# Mutating a minibinder against immunity protein Imm1

The starting design is a 65-residue minibinder that lays two helices against strands and loops of its target, immunity protein Imm1 from a Clostridiaceae bacterium.

Starting design: SIAEYIVEQVRQVLKEILSEIVEELRPIKDPQVRLELIMKAQAEAYNILFDLRKRLEKIEERLSQ

Target: MKKMIFDHFGGTDTCSTPEEAEKVFSCTVNGVNSFWISDGQHPVLSILVKDELAYAILFPDEGSAGIQAYADEPPEGDSTVFYINTPAEEIAICNEYVIPKPVAKQIMLEFMETQSLPDFLEWEEL

Predicted structure:
């Protein structure tokens, strides 16, 4: 597994094993977090977490708009509020892109291994 | 270390700037346009901090010789 740098609300951590990554990914501030994950260069993976819900977007190159994951079974309603930058700054995500946190964890683990988009979901360019 | 301290100080400044950007973008009605702009700004901030860390670590290495 490749050494990856996780920047999140709790600080900056370096992870080189699945166990280390899972421990960092479980960190939250009042149930929320914003993870930015890379080996120091593109691609960069970002995952927003709120309780058992998440949003995942990959930036393949500098300046790209990002490629976000589609939900197979979106939650009811139109949108879900996540937090970015600080644990108090809101961002609304359309529920079509709101995935279960365990699915986002799988995305993270496969990204750490391959630095690419996992095939088990659909992805959409912003 | 001095590098870690400087990186953290810059991170705090970038958080303030990103908060101002998010507030400037709040009136945008199209949620996908707003999301794209916010996420681009966050990605740029992340890249700035990473480049800064690399540059400072190189300087510290030279000074330790």
């Amino acid at each position: 597994m490749k050494k990856m740098i996780f920047d999140h609300f709790g600080g900056t951590d370096t992870c080189s094993t699945p166990e280390e990554a899972e421990k960092v990914f479980s960190c939250t501030v009042n149930g929320v977090n914003s993870f930015w994950i890379s080996d120091g260069q593109h691609p960069v993976l970002s995952i927003l977490v709120k309780d058992e819900l998440a949003y995942a977007i990959l930036f393949p190159d500098e300046g790209s708009a990002g490629i976000q994951a589609y939900a197979d079974e979106p939650p009811e309603g139109d949108s879900t509020v996540f937090y970015i930058n600080t644990p108090a700054e809101e961002i609304a995500i359309c529920n079509e892109y709101v995935i279960p946190k365990p699915v986002a964890k799988q995305i993270m683990l496969e990204f750490m291994e391959t630095q690419s988009l996992p095939d088990f979901l659909e992805w959409e360019e912003l | 270390s001095i590098a870690e301290y400087i990186v953290e100080q810059v991170r705090q400044v970038l958080k303030e700037i990103l908060s101002e950007i998010v507030e400037e973008l709040r009136p945008i009605k199209d949620p996908q346009v707003r999301l794209e702009l916010i996420m681009k700004a966050q990605a740029e901030a992340y890249n700035i901090l990473f480049d800064l860390r690399k540059r400072l670590e190189k300087i510290e290495e030279r000074l330790s010789q």

The binder's second helix runs from Leu35, against target Ile91 and Ile93, across target Trp36 to Phe50, beside target Gly40. Its first helix reaches target Asp7, Thr12, Asn85 and Glu89. All structures and outcomes here are computed predictions, with nothing measured experimentally.

## Step 1

Binder Met39, in the second helix, rests against target Trp36, Ile57, Phe59 and Ile84. What happens with alanine in place of Met39?

Predicted affinity decreases sharply, and no reliable binding arrangement emerges. Alanine probably leaves this hydrophobic patch unfilled.

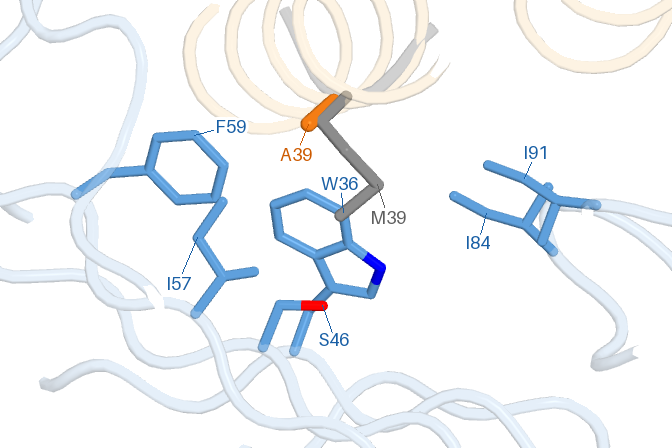
Alanine (orange) in place of Met39 (gray), with target residues including Trp36, Ile57 and Phe59 in blue. The close-ups each come from a single predicted structure, whose polar contacts are dashed; the text counts only contacts that most of the models share.

## Step 2

The second helix's Glu44 lies near target Glu62, another negative charge. How does leucine in place of Glu44 fare?

Predicted affinity decreases. Leucine finds no lasting partner, and binder Tyr46 loses its hydrogen bond to target Ser38's backbone. Any relief from repulsion apparently fails to compensate.

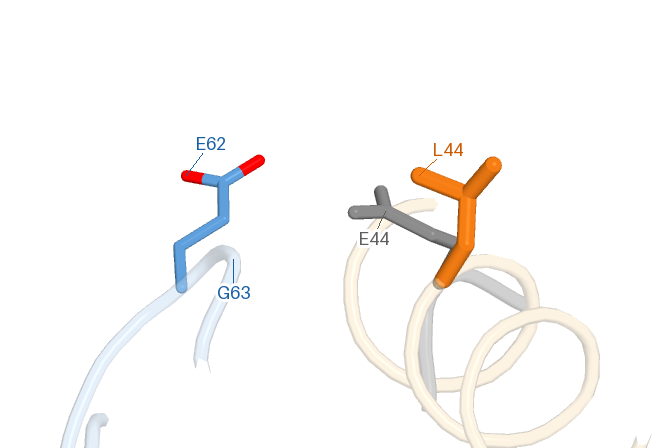
Leucine in place of Glu44, with target Glu62 and Gly63.

## Step 3

On the same helix, Gln42 touches target Trp36, Ile84 and Asn85. What does leucine in place of Gln42 do?

Predicted affinity increases greatly, making this design the running best. Leucine keeps the contacts with target Trp36 and Ile84, whose nonpolar surfaces probably suit it better than a polar amide.

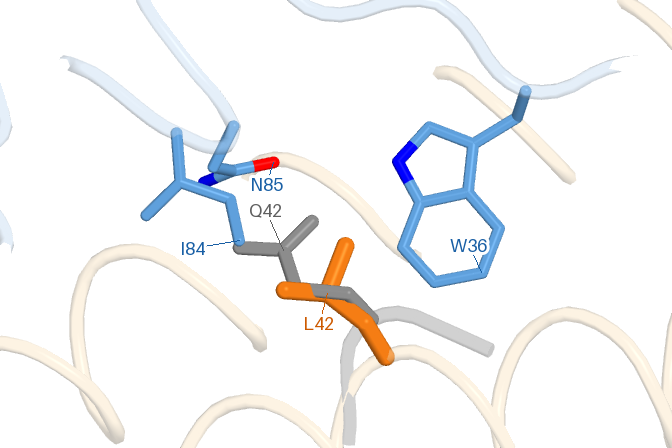
Leucine in place of Gln42, with target Trp36, Ile84 and Asn85.

## Step 4

One turn along, binder Tyr46 now lies against target Trp36 and hydrogen-bonds to target Asp7. What follows from histidine in place of Tyr46?

The mutation decreases predicted affinity. Histidine hydrogen-bonds to target Asp7 and Ser38 and touches Trp36 and Val44, but its smaller ring may fill this site less well.

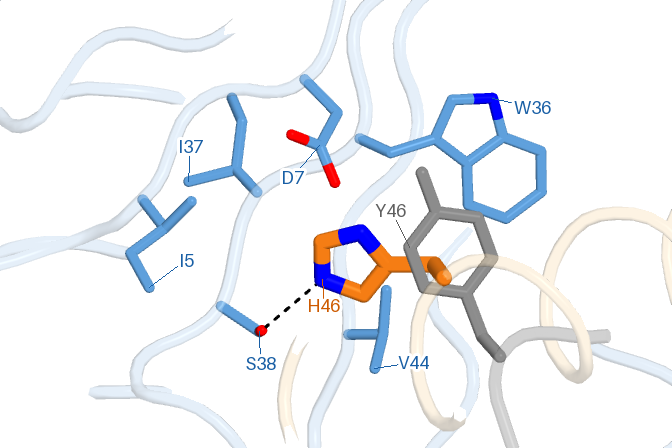
Histidine in place of Tyr46, with target Asp7, Trp36 and Ser38.

## Step 5

What about methionine in place of Tyr46, removing the ring that meets target Asp7 and Trp36?

A large decrease in predicted affinity follows. The binder sits differently, with methionine against target Trp36, Phe59, Ile84 and Ile91. Tyrosine's ring and hydroxyl may help fix the original orientation.

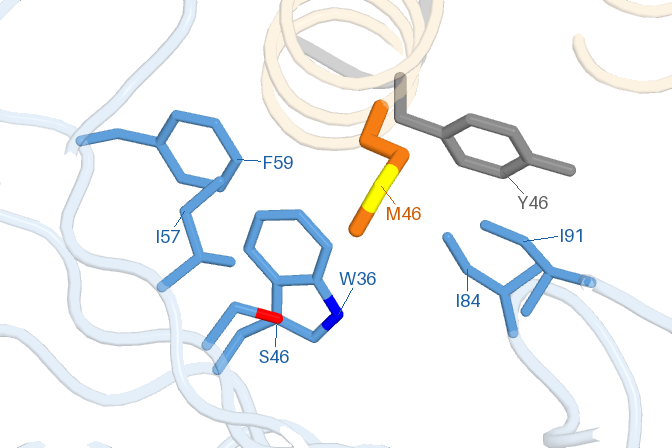
Methionine in place of Tyr46, with target Trp36, Phe59 and Ile84, the old binder overlaid on the new pose.

## Step 6

Early in the second helix, Leu35 contacts target Ile91 and Ile93. How does histidine in place of Leu35 compare?

Predicted affinity decreases steeply. Histidine leaves both isoleucines and hydrogen-bonds to target Tyr55 and Gln68, apparently a poor exchange for hydrophobic packing.

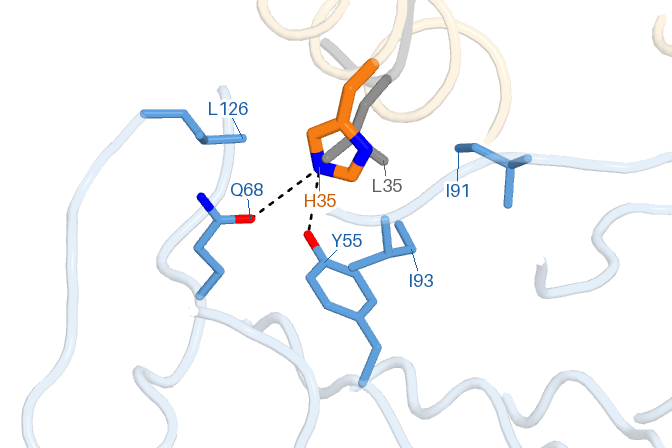
Histidine in place of Leu35, with target Tyr55, Gln68, Ile91 and Ile93.

## Step 7

Next door, binder Glu36 leans on target Leu126. What is the effect of leucine in place of Glu36?

Predicted affinity decreases greatly, and the binder's placement becomes uncertain. The contacts do not explain this, since two leucines would ordinarily pack well.

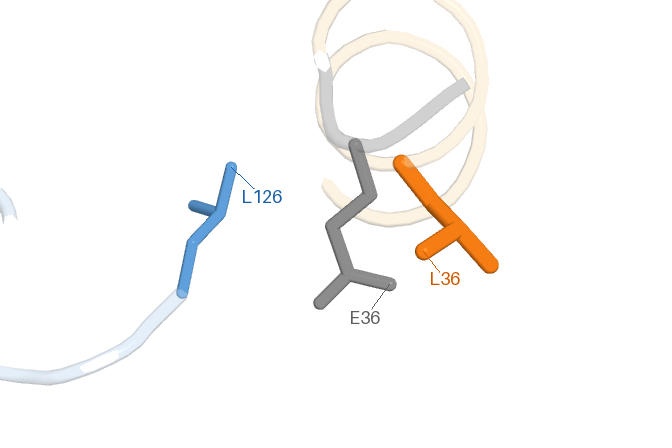
Leucine in place of Glu36, overlaid on the earlier pose, with target Leu126.

## Step 8

Farther along the second helix, Arg53 only grazes target Ile5 and Gly40. Does glutamate in place of Arg53 matter?

It sharply decreases predicted affinity, leaving no dependable pose. The new negative charge may be repelled by target Asp7, on the same strand as Ile5.

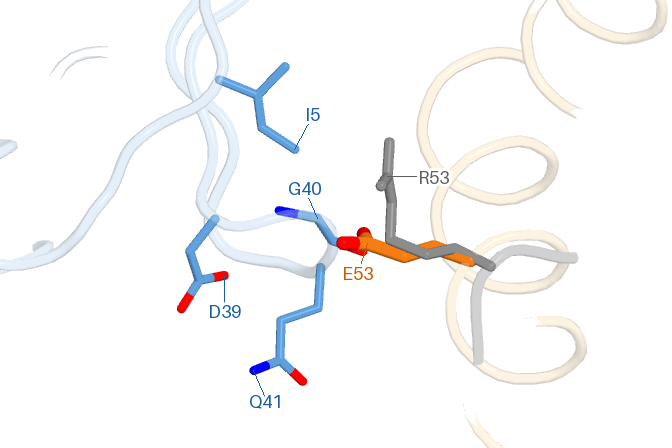
Glutamate in place of Arg53, overlaid on the earlier pose, with target Ile5, Asp39 and Gly40.

## Step 9

The second helix's Phe50 covers target Ser38, Val44 and the loop residues Gly40, Gln41 and His42. What comes of aspartate in place of Phe50?

Predicted affinity decreases heavily, with no convincing complex modelled. A short, charged side chain probably sacrifices packing and is costly to bury.

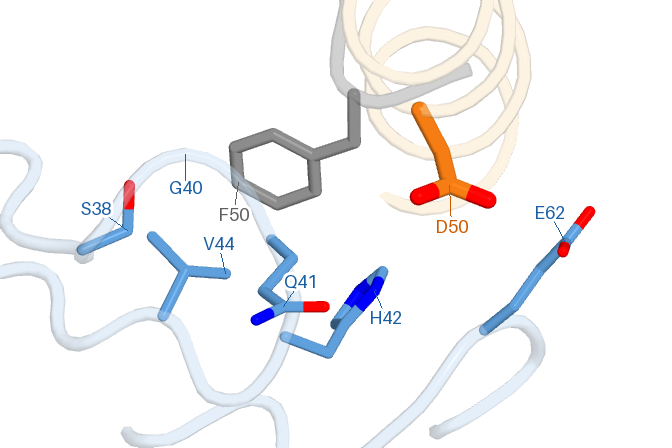
Aspartate in place of Phe50, overlaid on the earlier pose, with target Gly40, His42 and Val44.

## Step 10

In the first helix, Leu18 rests on Asn85 in a target loop. What does histidine in place of Leu18 bring?

Predicted affinity decreases. Histidine hydrogen-bonds to that asparagine, but binder Lys15 loses its backbone hydrogen bond there, and binder Met39 parts from target Trp36. The new bond may come at the expense of the surrounding fit.

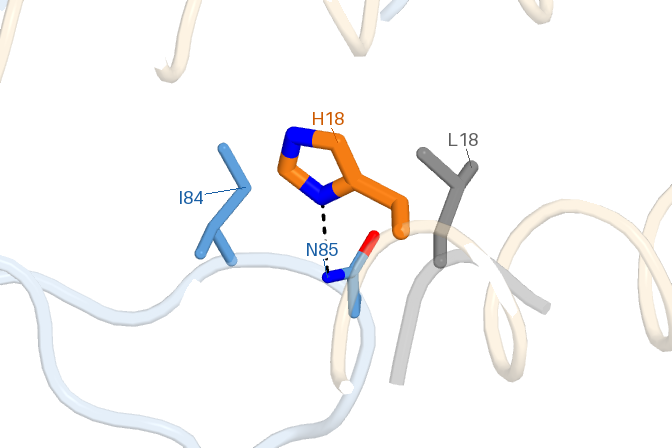
Histidine in place of Leu18, with target Ile84 and Asn85.

## Step 11

And phenylalanine in place of Leu18, at the same contact with target Asn85?

Here predicted affinity decreases greatly. The ring merely brushes target Asn85 and Glu89, suggesting that leucine's shape matters beyond its hydrophobicity.

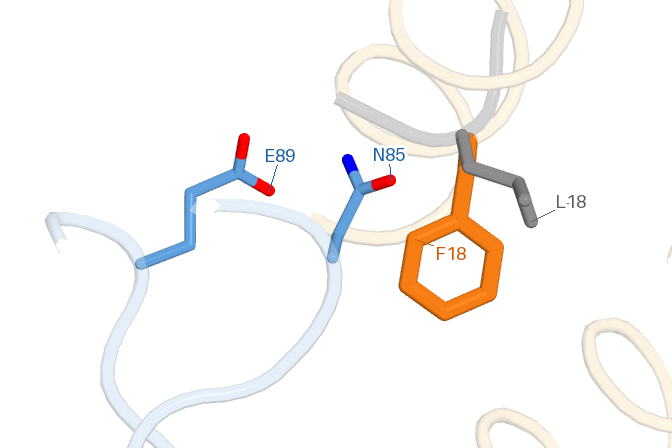
Phenylalanine in place of Leu18, with target Asn85 and Glu89.

## Step 12

Binder Arg53 skims target Ile5 and Gly40. What happens with neutral asparagine in place of Arg53?

The result is a decrease in predicted affinity. Asparagine scarcely reaches target Ile5 and Thr12, and binder Met39 loses target Tyr55 and Ile57. Since reversing the charge costs more than removing it, positive charge probably helps here.

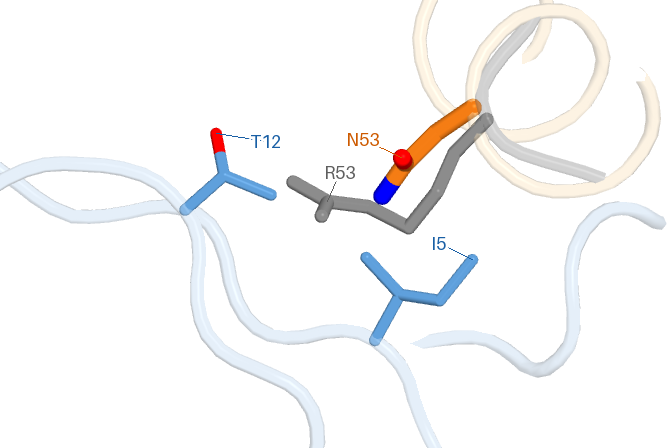
Asparagine in place of Arg53, with target Ile5 and Thr12, the old binder overlaid on the new pose.

## Step 13

Binder Tyr46 still meets target Asp7 and Trp36. How does glutamate in place of Tyr46 fare?

Predicted affinity is essentially unchanged, and the running best stays. The binder shifts so that glutamate hydrogen-bonds to target Gln68 and Tyr97, near the like-charged target Glu124. This different arrangement may compensate, so it does not show that glutamate suits the original site.

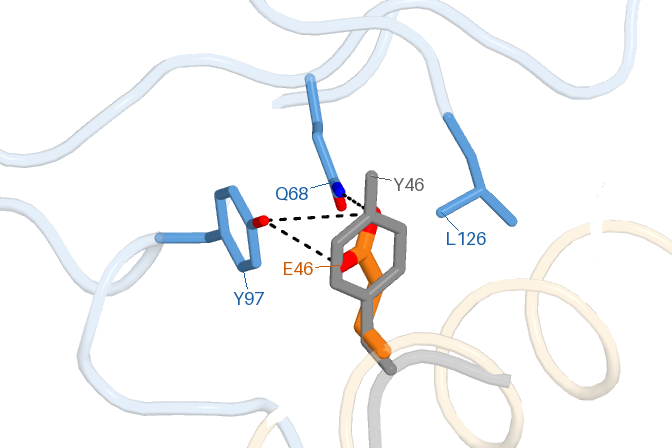
Glutamate in place of Tyr46, with target Gln68 and Tyr97, the old binder overlaid on the new pose.

## Step 14

What of alanine in place of Tyr46, trimming the side chain facing target Asp7 and Trp36 to a methyl group?

Predicted affinity decreases sharply. The binder moves again, and alanine makes no consistent contact. It presumably can neither hold the old orientation nor anchor a new one.

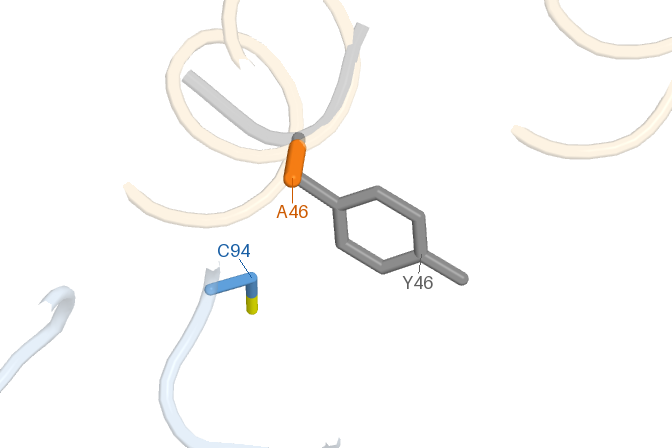
Alanine in place of Tyr46, with target Cys94, the old binder overlaid on the new pose.

## Step 15

The second helix's Asn47 hydrogen-bonds to target His42 and touches target Glu62. What does valine in place of Asn47 do?

It greatly decreases predicted affinity, and the pose becomes doubtful. Valine's side chain cannot hydrogen-bond and is a modest helix former; either could contribute.

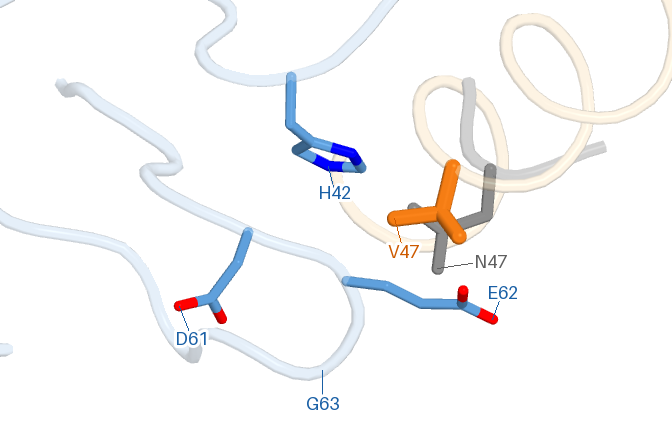
Valine in place of Asn47, overlaid on the earlier pose, with target His42 and Glu62.

## Step 16

In the running best, Met39 nestles among target Trp36, Tyr55, Ile57, Phe59, Ile84 and Leu126. What follows from tryptophan in place of Met39?

Predicted affinity decreases steeply, without a trustworthy pose. Together with the alanine result, this suggests a pocket that needs filling but cannot take a rigid double ring.

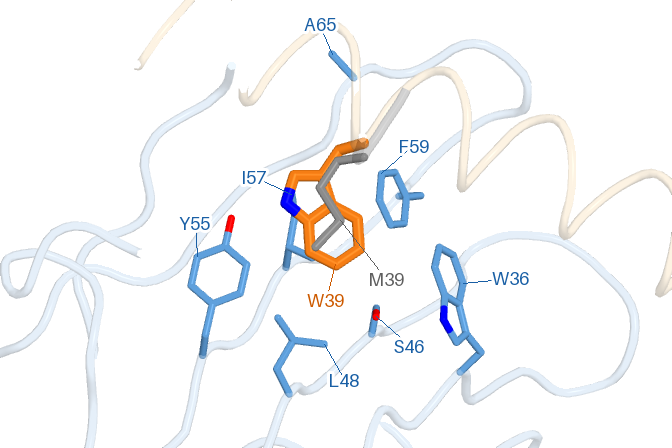
Tryptophan in place of Met39, with target Trp36, Tyr55, Ile57 and Phe59.

## Step 17

Binder Phe50 lies over target Ser38, Gly40, Gln41, His42 and Val44. How does methionine in place of Phe50 compare?

Predicted affinity increases, and Met50 joins Leu42 in the running best. Methionine touches target Gly40, Gln41 and Val44, while binder Tyr46 gains a hydrogen bond to target Ser38 and binder Ala43 meets target Trp36. A flexible nonpolar chain may let the helix settle better, despite some contacts lost elsewhere.

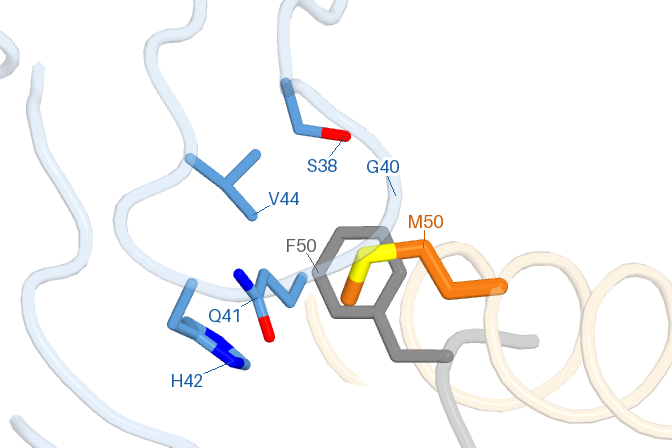
Methionine in place of Phe50, with target Gly40, Gln41 and Val44.

## Step 18

With binder Met50 against target Gly40, Gln41 and Val44, what does arginine in place of Met50 bring?

Predicted affinity decreases greatly, even though arginine forms a salt bridge with target Asp7 and hydrogen-bonds to target Ser38 and the Trp36 backbone. As with aspartate, burying a charge here probably costs more than it returns.

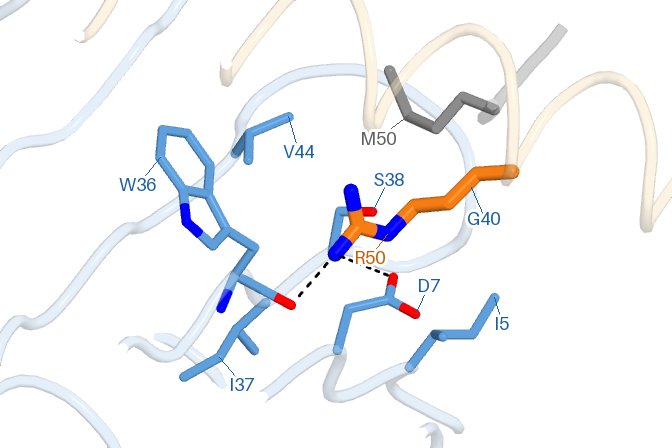
Arginine in place of Met50, with target Asp7, Trp36 and Ser38.

## The final design

The overall best carries leucine in place of Gln42 and methionine in place of Phe50. Its predicted affinity is far above that of the start, and its interface is modelled with confidence.

Final design: SIAEYIVEQVRQVLKEILSEIVEELRPIKDPQVRLELIMKALAEAYNILMDLRKRLEKIEERLSQ

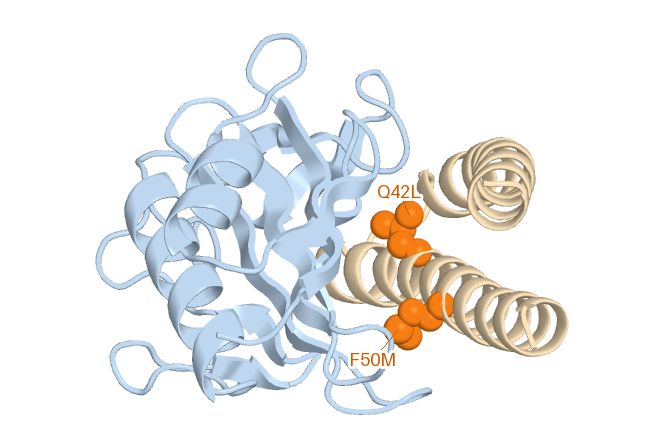
The final complex, with the target pale blue, the binder pale orange, and binder Leu42 and Met50 as orange spheres.

## What Imm1 wants from a binder

The predictions favor a well-fitted hydrophobic face on the second helix: Leu35 against target Ile91 and Ile93, Met39 against target Trp36 and Phe59, and Leu42 against target Trp36 and Ile84. Farther along, they favor Tyr46 to hold this orientation, flexible and uncharged Met50 beside the target's Gly40 loop, and positive Arg53, which in the final design pairs with target Asp7. They also favor keeping binder Leu18, Glu36, Glu44 and Asn47.

On the binder, the predictions argue against very small or very bulky residues at position 39, either charge at 50, an acid at 53, rings at 18 and histidine at 35. New hydrogen bonds or salt bridges are no guarantee of higher predicted affinity when they displace good nonpolar packing.